User: The target is a dATP/dGTP diphosphohydrolase MazZ domain-containing protein from Kiloniella.

Target sequence: MIKNTDETAQNFLKLYQAHQSWSEETFGTEKGPIGPLRHLINEAQEAIECPDDITEYVDCLFLITDAARRAGFSLDELTSAGFDKLEVLKDRNYKRTPEGEPSYHEK

Starting minibinder: NDSDEDNRALLREVRDEIDYIHDKYYDLASDNPAAQAAMRSTKARYEDFVDDLEADPNFDANDPDDQDLVIIALFFFALTLQLIAQQ

Structure prediction before any mutation:
């Protein structure tokens, strides 16, 4: 229920920071976001082929967070932008599509 | 009307959890006034979000999507306060 959310957030933060430390030690801090993003395209395809394998989703998580960090976004900035996005999603426009994707209305 | 009572009960739990998370990290940051100020500002923003849900006639505590919405908001709140506390 909602009472476990603080512990879940603590675990996520520990995971994010451990992966950040590993990635920076392994690859340095000077590489940009495009490499991880290209790799993410491949990992998303692997997840499509093995959708029940949680490690495929973990691989995608590591790549997208690494790419955002290399693009210059702190986790705090990503979280704040995520909350801003959540405000938009509560209007539920995407519930009306077969895949649950937002509908496009701009012309 | 059972929906209205269920909404009030869920949003009360959410507000209680916001208070719990805030007070925990606020106390841990007792020697850092800037962090405490950021925590207060963040709490106010999330309380406004909960106020908006309470006023939304479409919010339904028995809808799994609305349950997920409040869980995700609490996750973002907790994560934000933890990050502030580490500064």
């Amino acid at each position: 229920m909602i009472k476990n959310t603080d512990e879940t957030a603590q675990n996520f933060l520990k995971l994010y920071q451990a992966h950040q430390s590993w990635s920076e030690e392994t690859f340095g801090t000077e590489k940009g976001p495009i490499g991880p993003l290209r790799h993410l395209i491949n990992e998303a395809q692997e997840a499509i082929e093995c959708p029940d394998d949680i490690t495929e989703y973990v691989d995608c998580l590591f790549l997208i967070t690494d790419a955002a960090r290399r693009a210059g976004f702190s986790l705090d900035e990503l979280t704040s932008a995520g909350f801003d996005k959540l405000e938009v999603l509560k209007d539920r426009n995407y519930k009306r599509t077969p895949e649950g994707e937002p509908s496009y209305h701009e012309k | 009307n059972d929906s209205d009572e269920d909404n009030r009960a869920l949003l009360r739990e959410v507000r209680d959890e916001i208070d719990y998370i805030h007070d925990k990290y606020y106390d841990l940051a007792s020697d850092n006034p800037a962090a405490q100020a950021a925590m207060r500002s963040t709490k106010a923003r999330y309380e406004d979000f909960v106020d908006d849900l309470e006023a939304d006639p479409n919010f339904d505590a028995n809808d799994p999507d609305d349950q997920d919405l409040v869980i995700i908001a609490l996750f973002f709140f907790a994560l934000t306060l933890q990050l502030i506390a580490q500064q």

Model: Every structure and effect on binding described here is a computed prediction, not a measurement.

User: Binder F75 rests against target T8, A9 and F12. Is complex formation favoured or disfavoured by F75→Y?

Model: Strongly disfavoured in the prediction, and no reliable pose emerges. Tyrosine adds only a hydroxyl, which suggests that this largely nonpolar patch lacks the room or a hydrogen-bond partner for it. The starting design remains the parent, the one that replacements are made on.

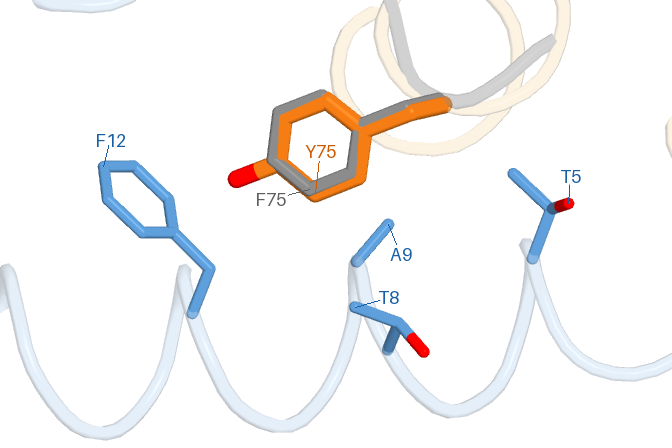
F75→Y overlaid on the parent's pose, with the old side chain gray, the new one orange, and target T5, T8, A9 and F12 blue. In every panel, a dashed line is a polar contact in that particular model; only those that persist from model to model count as bonds in the text.

User: Binder R45 and Y46 both touch target F83, and R45 forms a salt bridge with target D84. Is binding worse or better with R45→L/Y46→N?

Model: Predicted binding is far worse, so the parent stays. The variant cannot be placed with confidence. Losing the charge pair, the aromatic packing or both could be responsible.

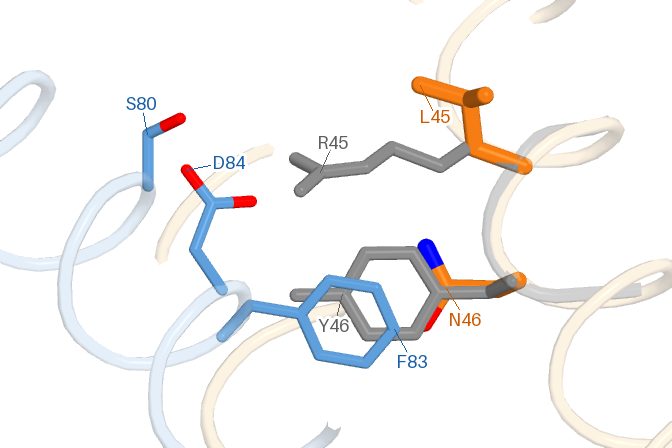
R45→L/Y46→N overlaid on the parent's pose, beside target S80, F83 and D84.

User: In the binder's first helix, I21 contacts target D6. Is I21→L harmful or helpful?

Model: Neither, by the prediction, and it is not kept. Leucine still meets target D6, and binder E17 picks up target I2. The two similarly sized side chains seem interchangeable here.

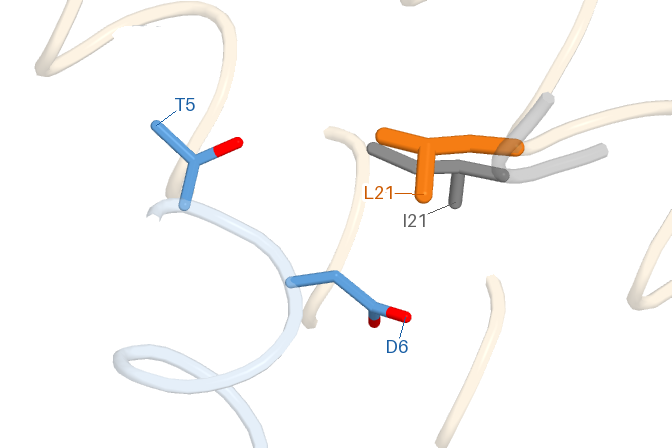
I21→L beside target T5 and D6.

User: F49, in the binder's second helix, lies against target F83 and E87. Does F49→Y favour or disfavour the complex?

Model: Neither; modelled formation is about the same, and the parent stands. Tyrosine keeps both contacts and adds target L86. The retained ring probably does the same job as before.

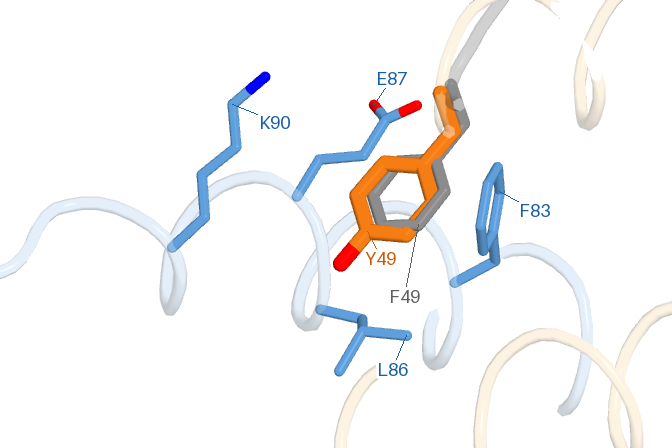
F49→Y among target F83, L86, E87 and K90.

User: Binder loop residue D63 forms salt bridges with target R92 and K95. Is binding worse or better with D63→W?

Model: Much worse, the prediction says, and the variant is dropped. It has no dependable pose. A bulky, neutral ring is presumably a poor substitute for an acid beside this positively charged stretch.

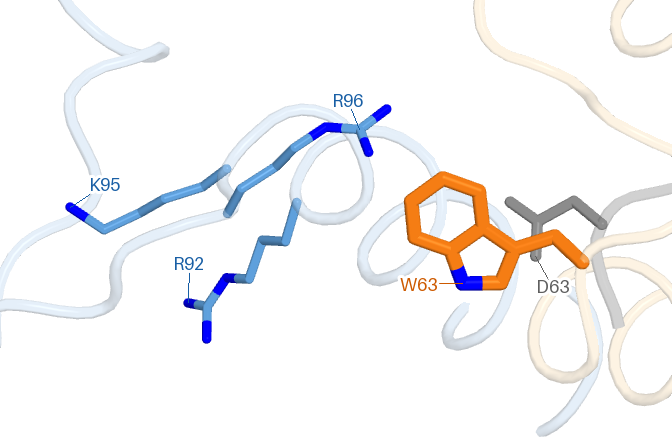
D63→W near target R92, K95 and R96.

User: Is F75→R, at the binder position facing target T8, A9 and F12, harmful or helpful?

Model: Very harmful, as modelled, so phenylalanine stays. No convincing complex forms, probably because burying a charge against these uncharged residues is costly.

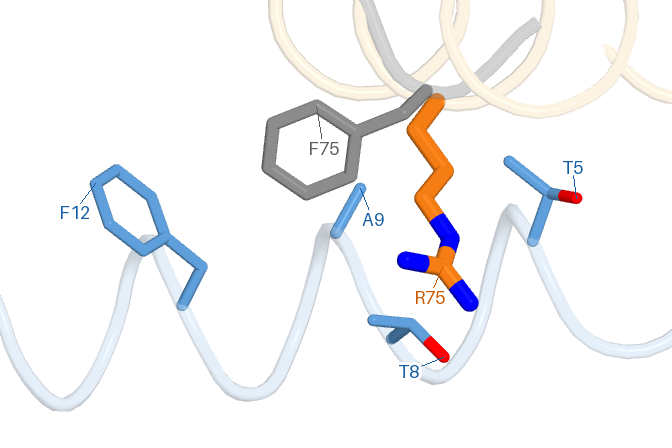
F75→R overlaid on the parent's pose, with target T5, T8, A9 and F12.

User: Binder F49 touches target F83 and E87, while binder F75 touches target T8, A9 and F12. Is complex formation favoured or disfavoured by F49→W/F75→V?

Model: Heavily disfavoured in the prediction, and neither is kept. The pose is uncertain. Valine may underfill its site, or tryptophan may crowd its neighbours; this pairing cannot separate the two.

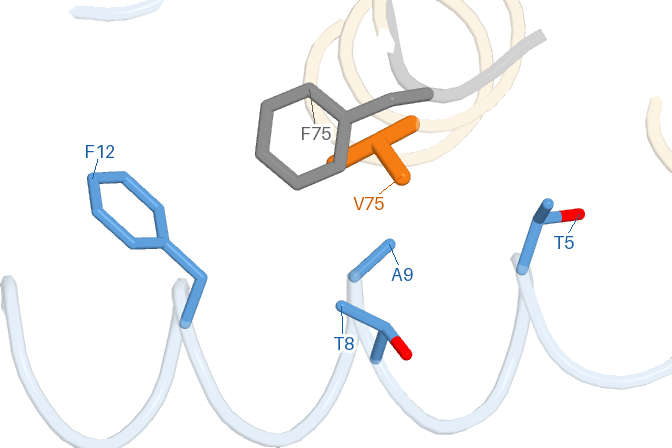
F75→V facing target T5, T8, A9 and F12.

User: Binder D48, in the second helix, has no lasting target contact, and loop residue N58 only grazes target R92. Is binding worse or better with D48→S/N58→Q?

Model: Predicted binding is far better, and this becomes the parent. Q58 now rests against target R92. Binder R45 gains a salt bridge to target E87, and binder D52 and L53 reach target K90, although binder L69 leaves target L86. Glutamine's longer reach may help, as may removing an acid near binder R45, but neither replacement can be credited alone.

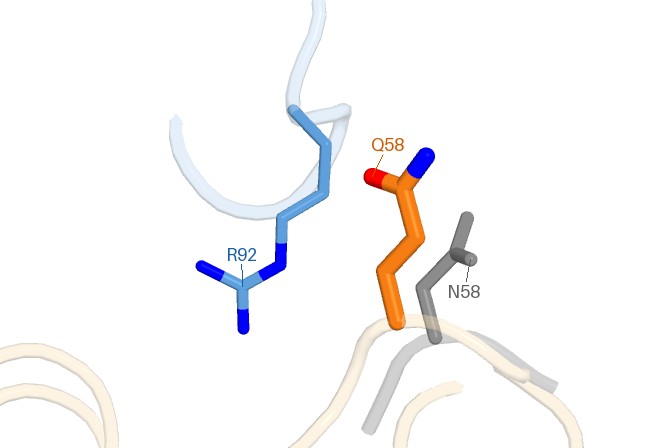
N58→Q beside target R92.

User: Binder E13 contacts target I2, and binder F75 still covers target T8, A9 and F12. Is E13→D/F75→I harmful or helpful?

Model: Very harmful, going by the prediction, so both are discarded. The shorter D13 hardly reaches target I2, and I75 meets target T5, T8 and A9 but misses F12. Binder L69 regains target L86, while the links from binder R45 to target E87 and binder D52 to target K90 disappear. Lost ring-to-ring packing is a plausible cause, though D13 may contribute.

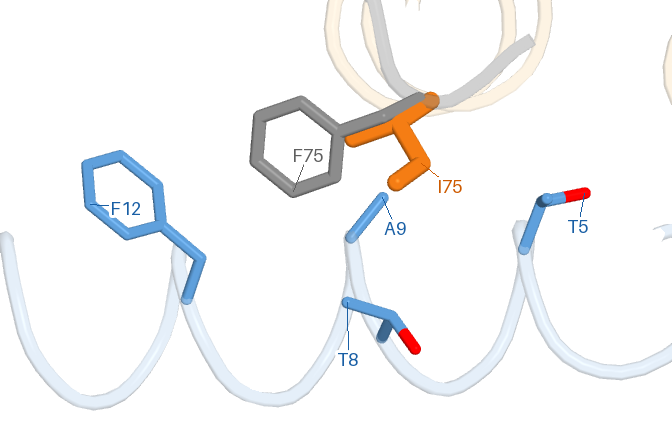
F75→I against target T5, T8, A9 and F12.

User: In the binder's third helix, L74 sits on target I2 and T5, and T80 just brushes target T79. Does L74→H/T80→Y favour or disfavour the complex?

Model: It is computed to disfavour it sharply, leaving the parent in place. There is no trustworthy pose. Histidine may be too polar for its patch, or tyrosine too large for its gap.

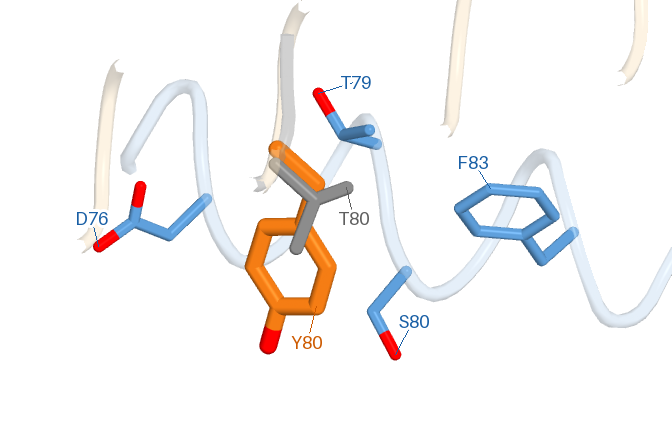
T80→Y near target D76, T79, S80 and F83.

User: Binder Q82 hydrogen-bonds to target D6 and Q10 and leans on A9 and Q10. Is binding worse or better with Q82→L?

Model: Neither; expected binding is about unchanged, and glutamine stays. Leucine contacts target Q10 and L13 without those hydrogen bonds. Binder A78, L79 and Q86 also lose their respective links to target D6, L13 and Q17. New hydrophobic contact may offset these losses.

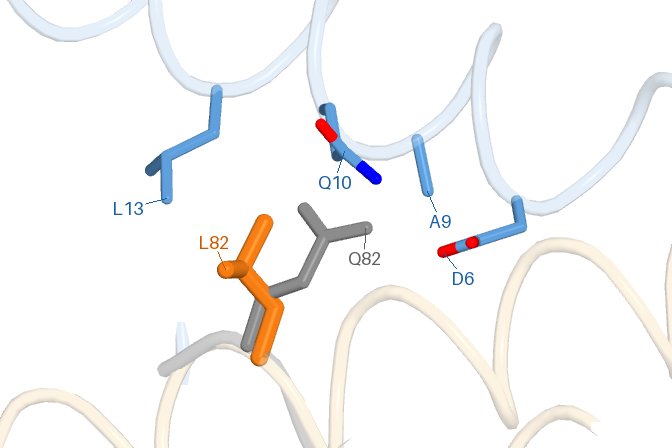
Q82→L among target D6, A9, Q10 and L13.

User: L69, early in the binder's third helix, touches target K90. Is L69→Y harmful or helpful?

Model: Markedly harmful in the model, so it is not adopted. Tyrosine contacts target L86 and K90 and hydrogen-bonds to the L86 backbone. However, binder F49 loses target L86 and E87, and binder D52 loses target K90. The larger ring seems to make its contacts at the second helix's expense.

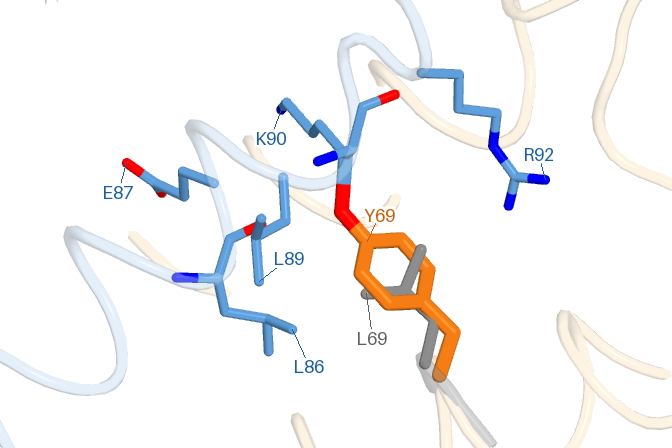
L69→Y beside target L86, E87, L89, K90 and R92.

User: Binder F75 meets target T8, A9 and F12, and binder L79 nestles among target F12, L13, L75 and T79. Is complex formation favoured or disfavoured by F75→N/L79→Y?

Model: Strongly disfavoured, as computed, and the parent holds. No pose is well supported. Both replacements bring polar groups into a hydrophobic core and alter its shape, so either could be the cause.

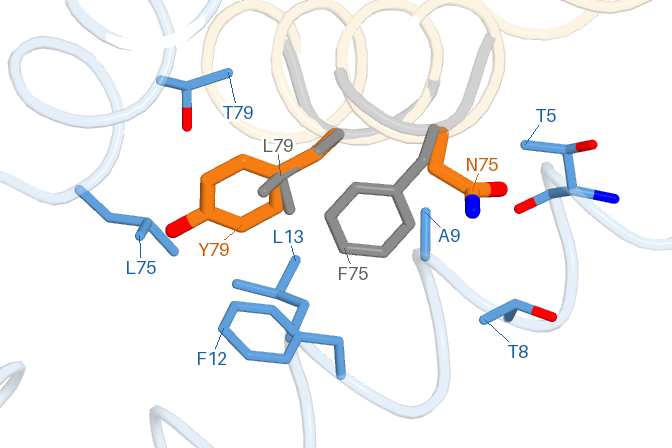
F75→N/L79→Y overlaid on the parent's pose, with target T5, T8, A9, F12, L13, L75 and T79.

User: Binder F76 spans target T79, G82, F83 and L86, while binder L83 touches target L13, L75 and D76. Is binding worse or better with F76→A/L83→F?

Model: It is predicted to be much worse, and the pair is set aside. The binder finds no reliable placement. Alanine probably leaves a cavity, and phenylalanine may overfill the leucine's site.

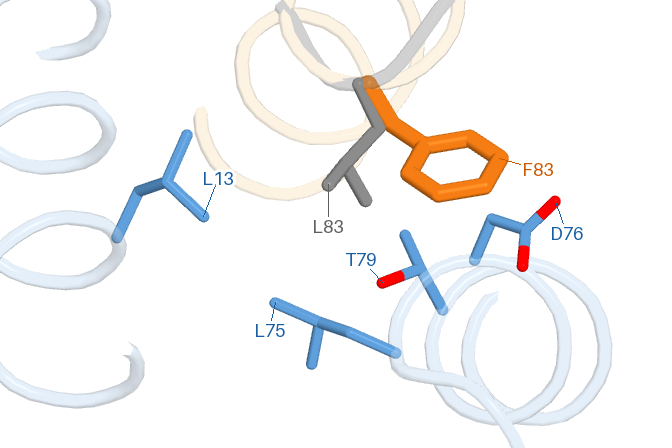
L83→F overlaid on the parent's pose, near target L13, L75, D76 and T79.

User: Binder Y46 lies against target F83. Is Y46→L harmful or helpful?

Model: Very harmful, according to the prediction, so tyrosine remains. Leucine still touches target F83, but binder F49 no longer does. Binder R45 loses its salt bridge to target E87, binder D52 ends up near that like charge, and binder A78 loses target D6. The ring may hold the second helix in position for its neighbours.

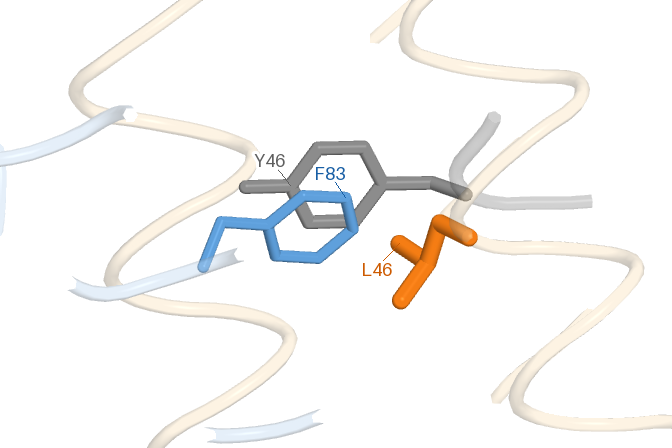
Y46→L beside target F83.

User: Binder loop residue D56 forms a salt bridge with target R92. Does D56→Q favour or disfavour the complex?

Model: It favours the complex in the prediction, and this variant becomes the parent. Glutamine trades the salt bridge for hydrogen bonds to target D91 and the backbone of target K90, while binder A78 loses target D6. A longer, neutral amide can probably approach D91 where an acid would be repelled.

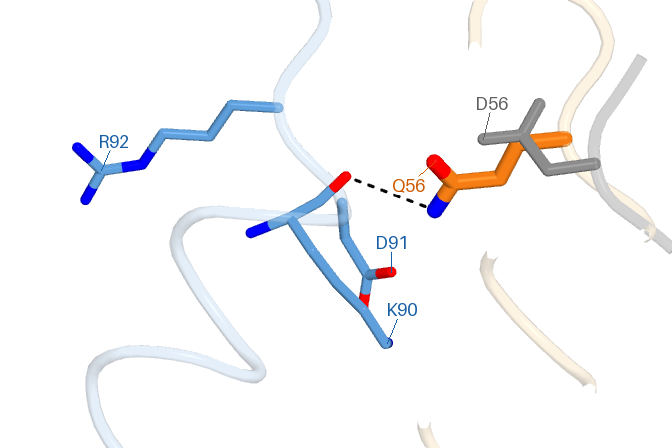
D56→Q with target K90, D91 and R92.

User: Which design is best overall, and what does this target want from a binder?

Model: The best carries D48→S/D56→Q/N58→Q. Its interface is confidently modelled, and its predicted binding is far better than the starting design's.

Final sequence: NDSDEDNRALLREVRDEIDYIHDKYYDLASDNPAAQAAMRSTKARYESFVDDLEAQPQFDANDPDDQDLVIIALFFFALTLQLIAQQ

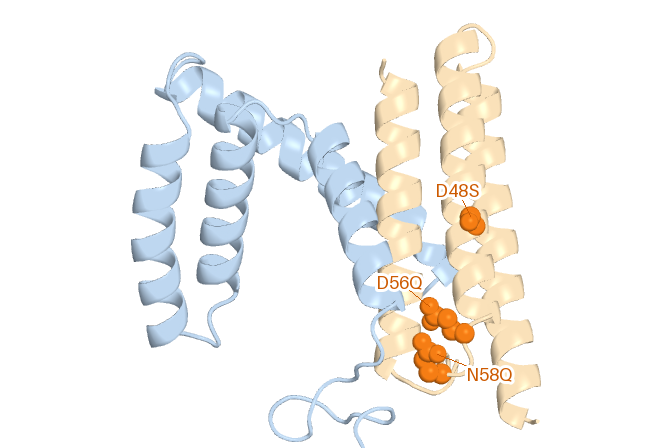
The whole final complex, with the target pale blue, the binder pale orange, and the side chains from D48→S/D56→Q/N58→Q as orange spheres.

The predictions favour keeping the hydrophobic face of the binder's third helix: phenylalanine at 75 against target F12, and leucine rather than tyrosine at 69. Binder L74, F76, L79 and L83 also look worth keeping, though that evidence comes from paired replacements. In the second helix, aromatic rings at 46 and 49 suit target F83, with binder R45 pairing with target D84 and E87.

The predicted gains lie at the edge of the interface: glutamine at binder 56, and serine at 48 together with glutamine at 58. I21→L, F49→Y and Q82→L are tolerated without benefit. The predictions argue against a hydroxyl or positive charge at binder 75, losing the ring at 46, and swapping the acid at 63 for tryptophan.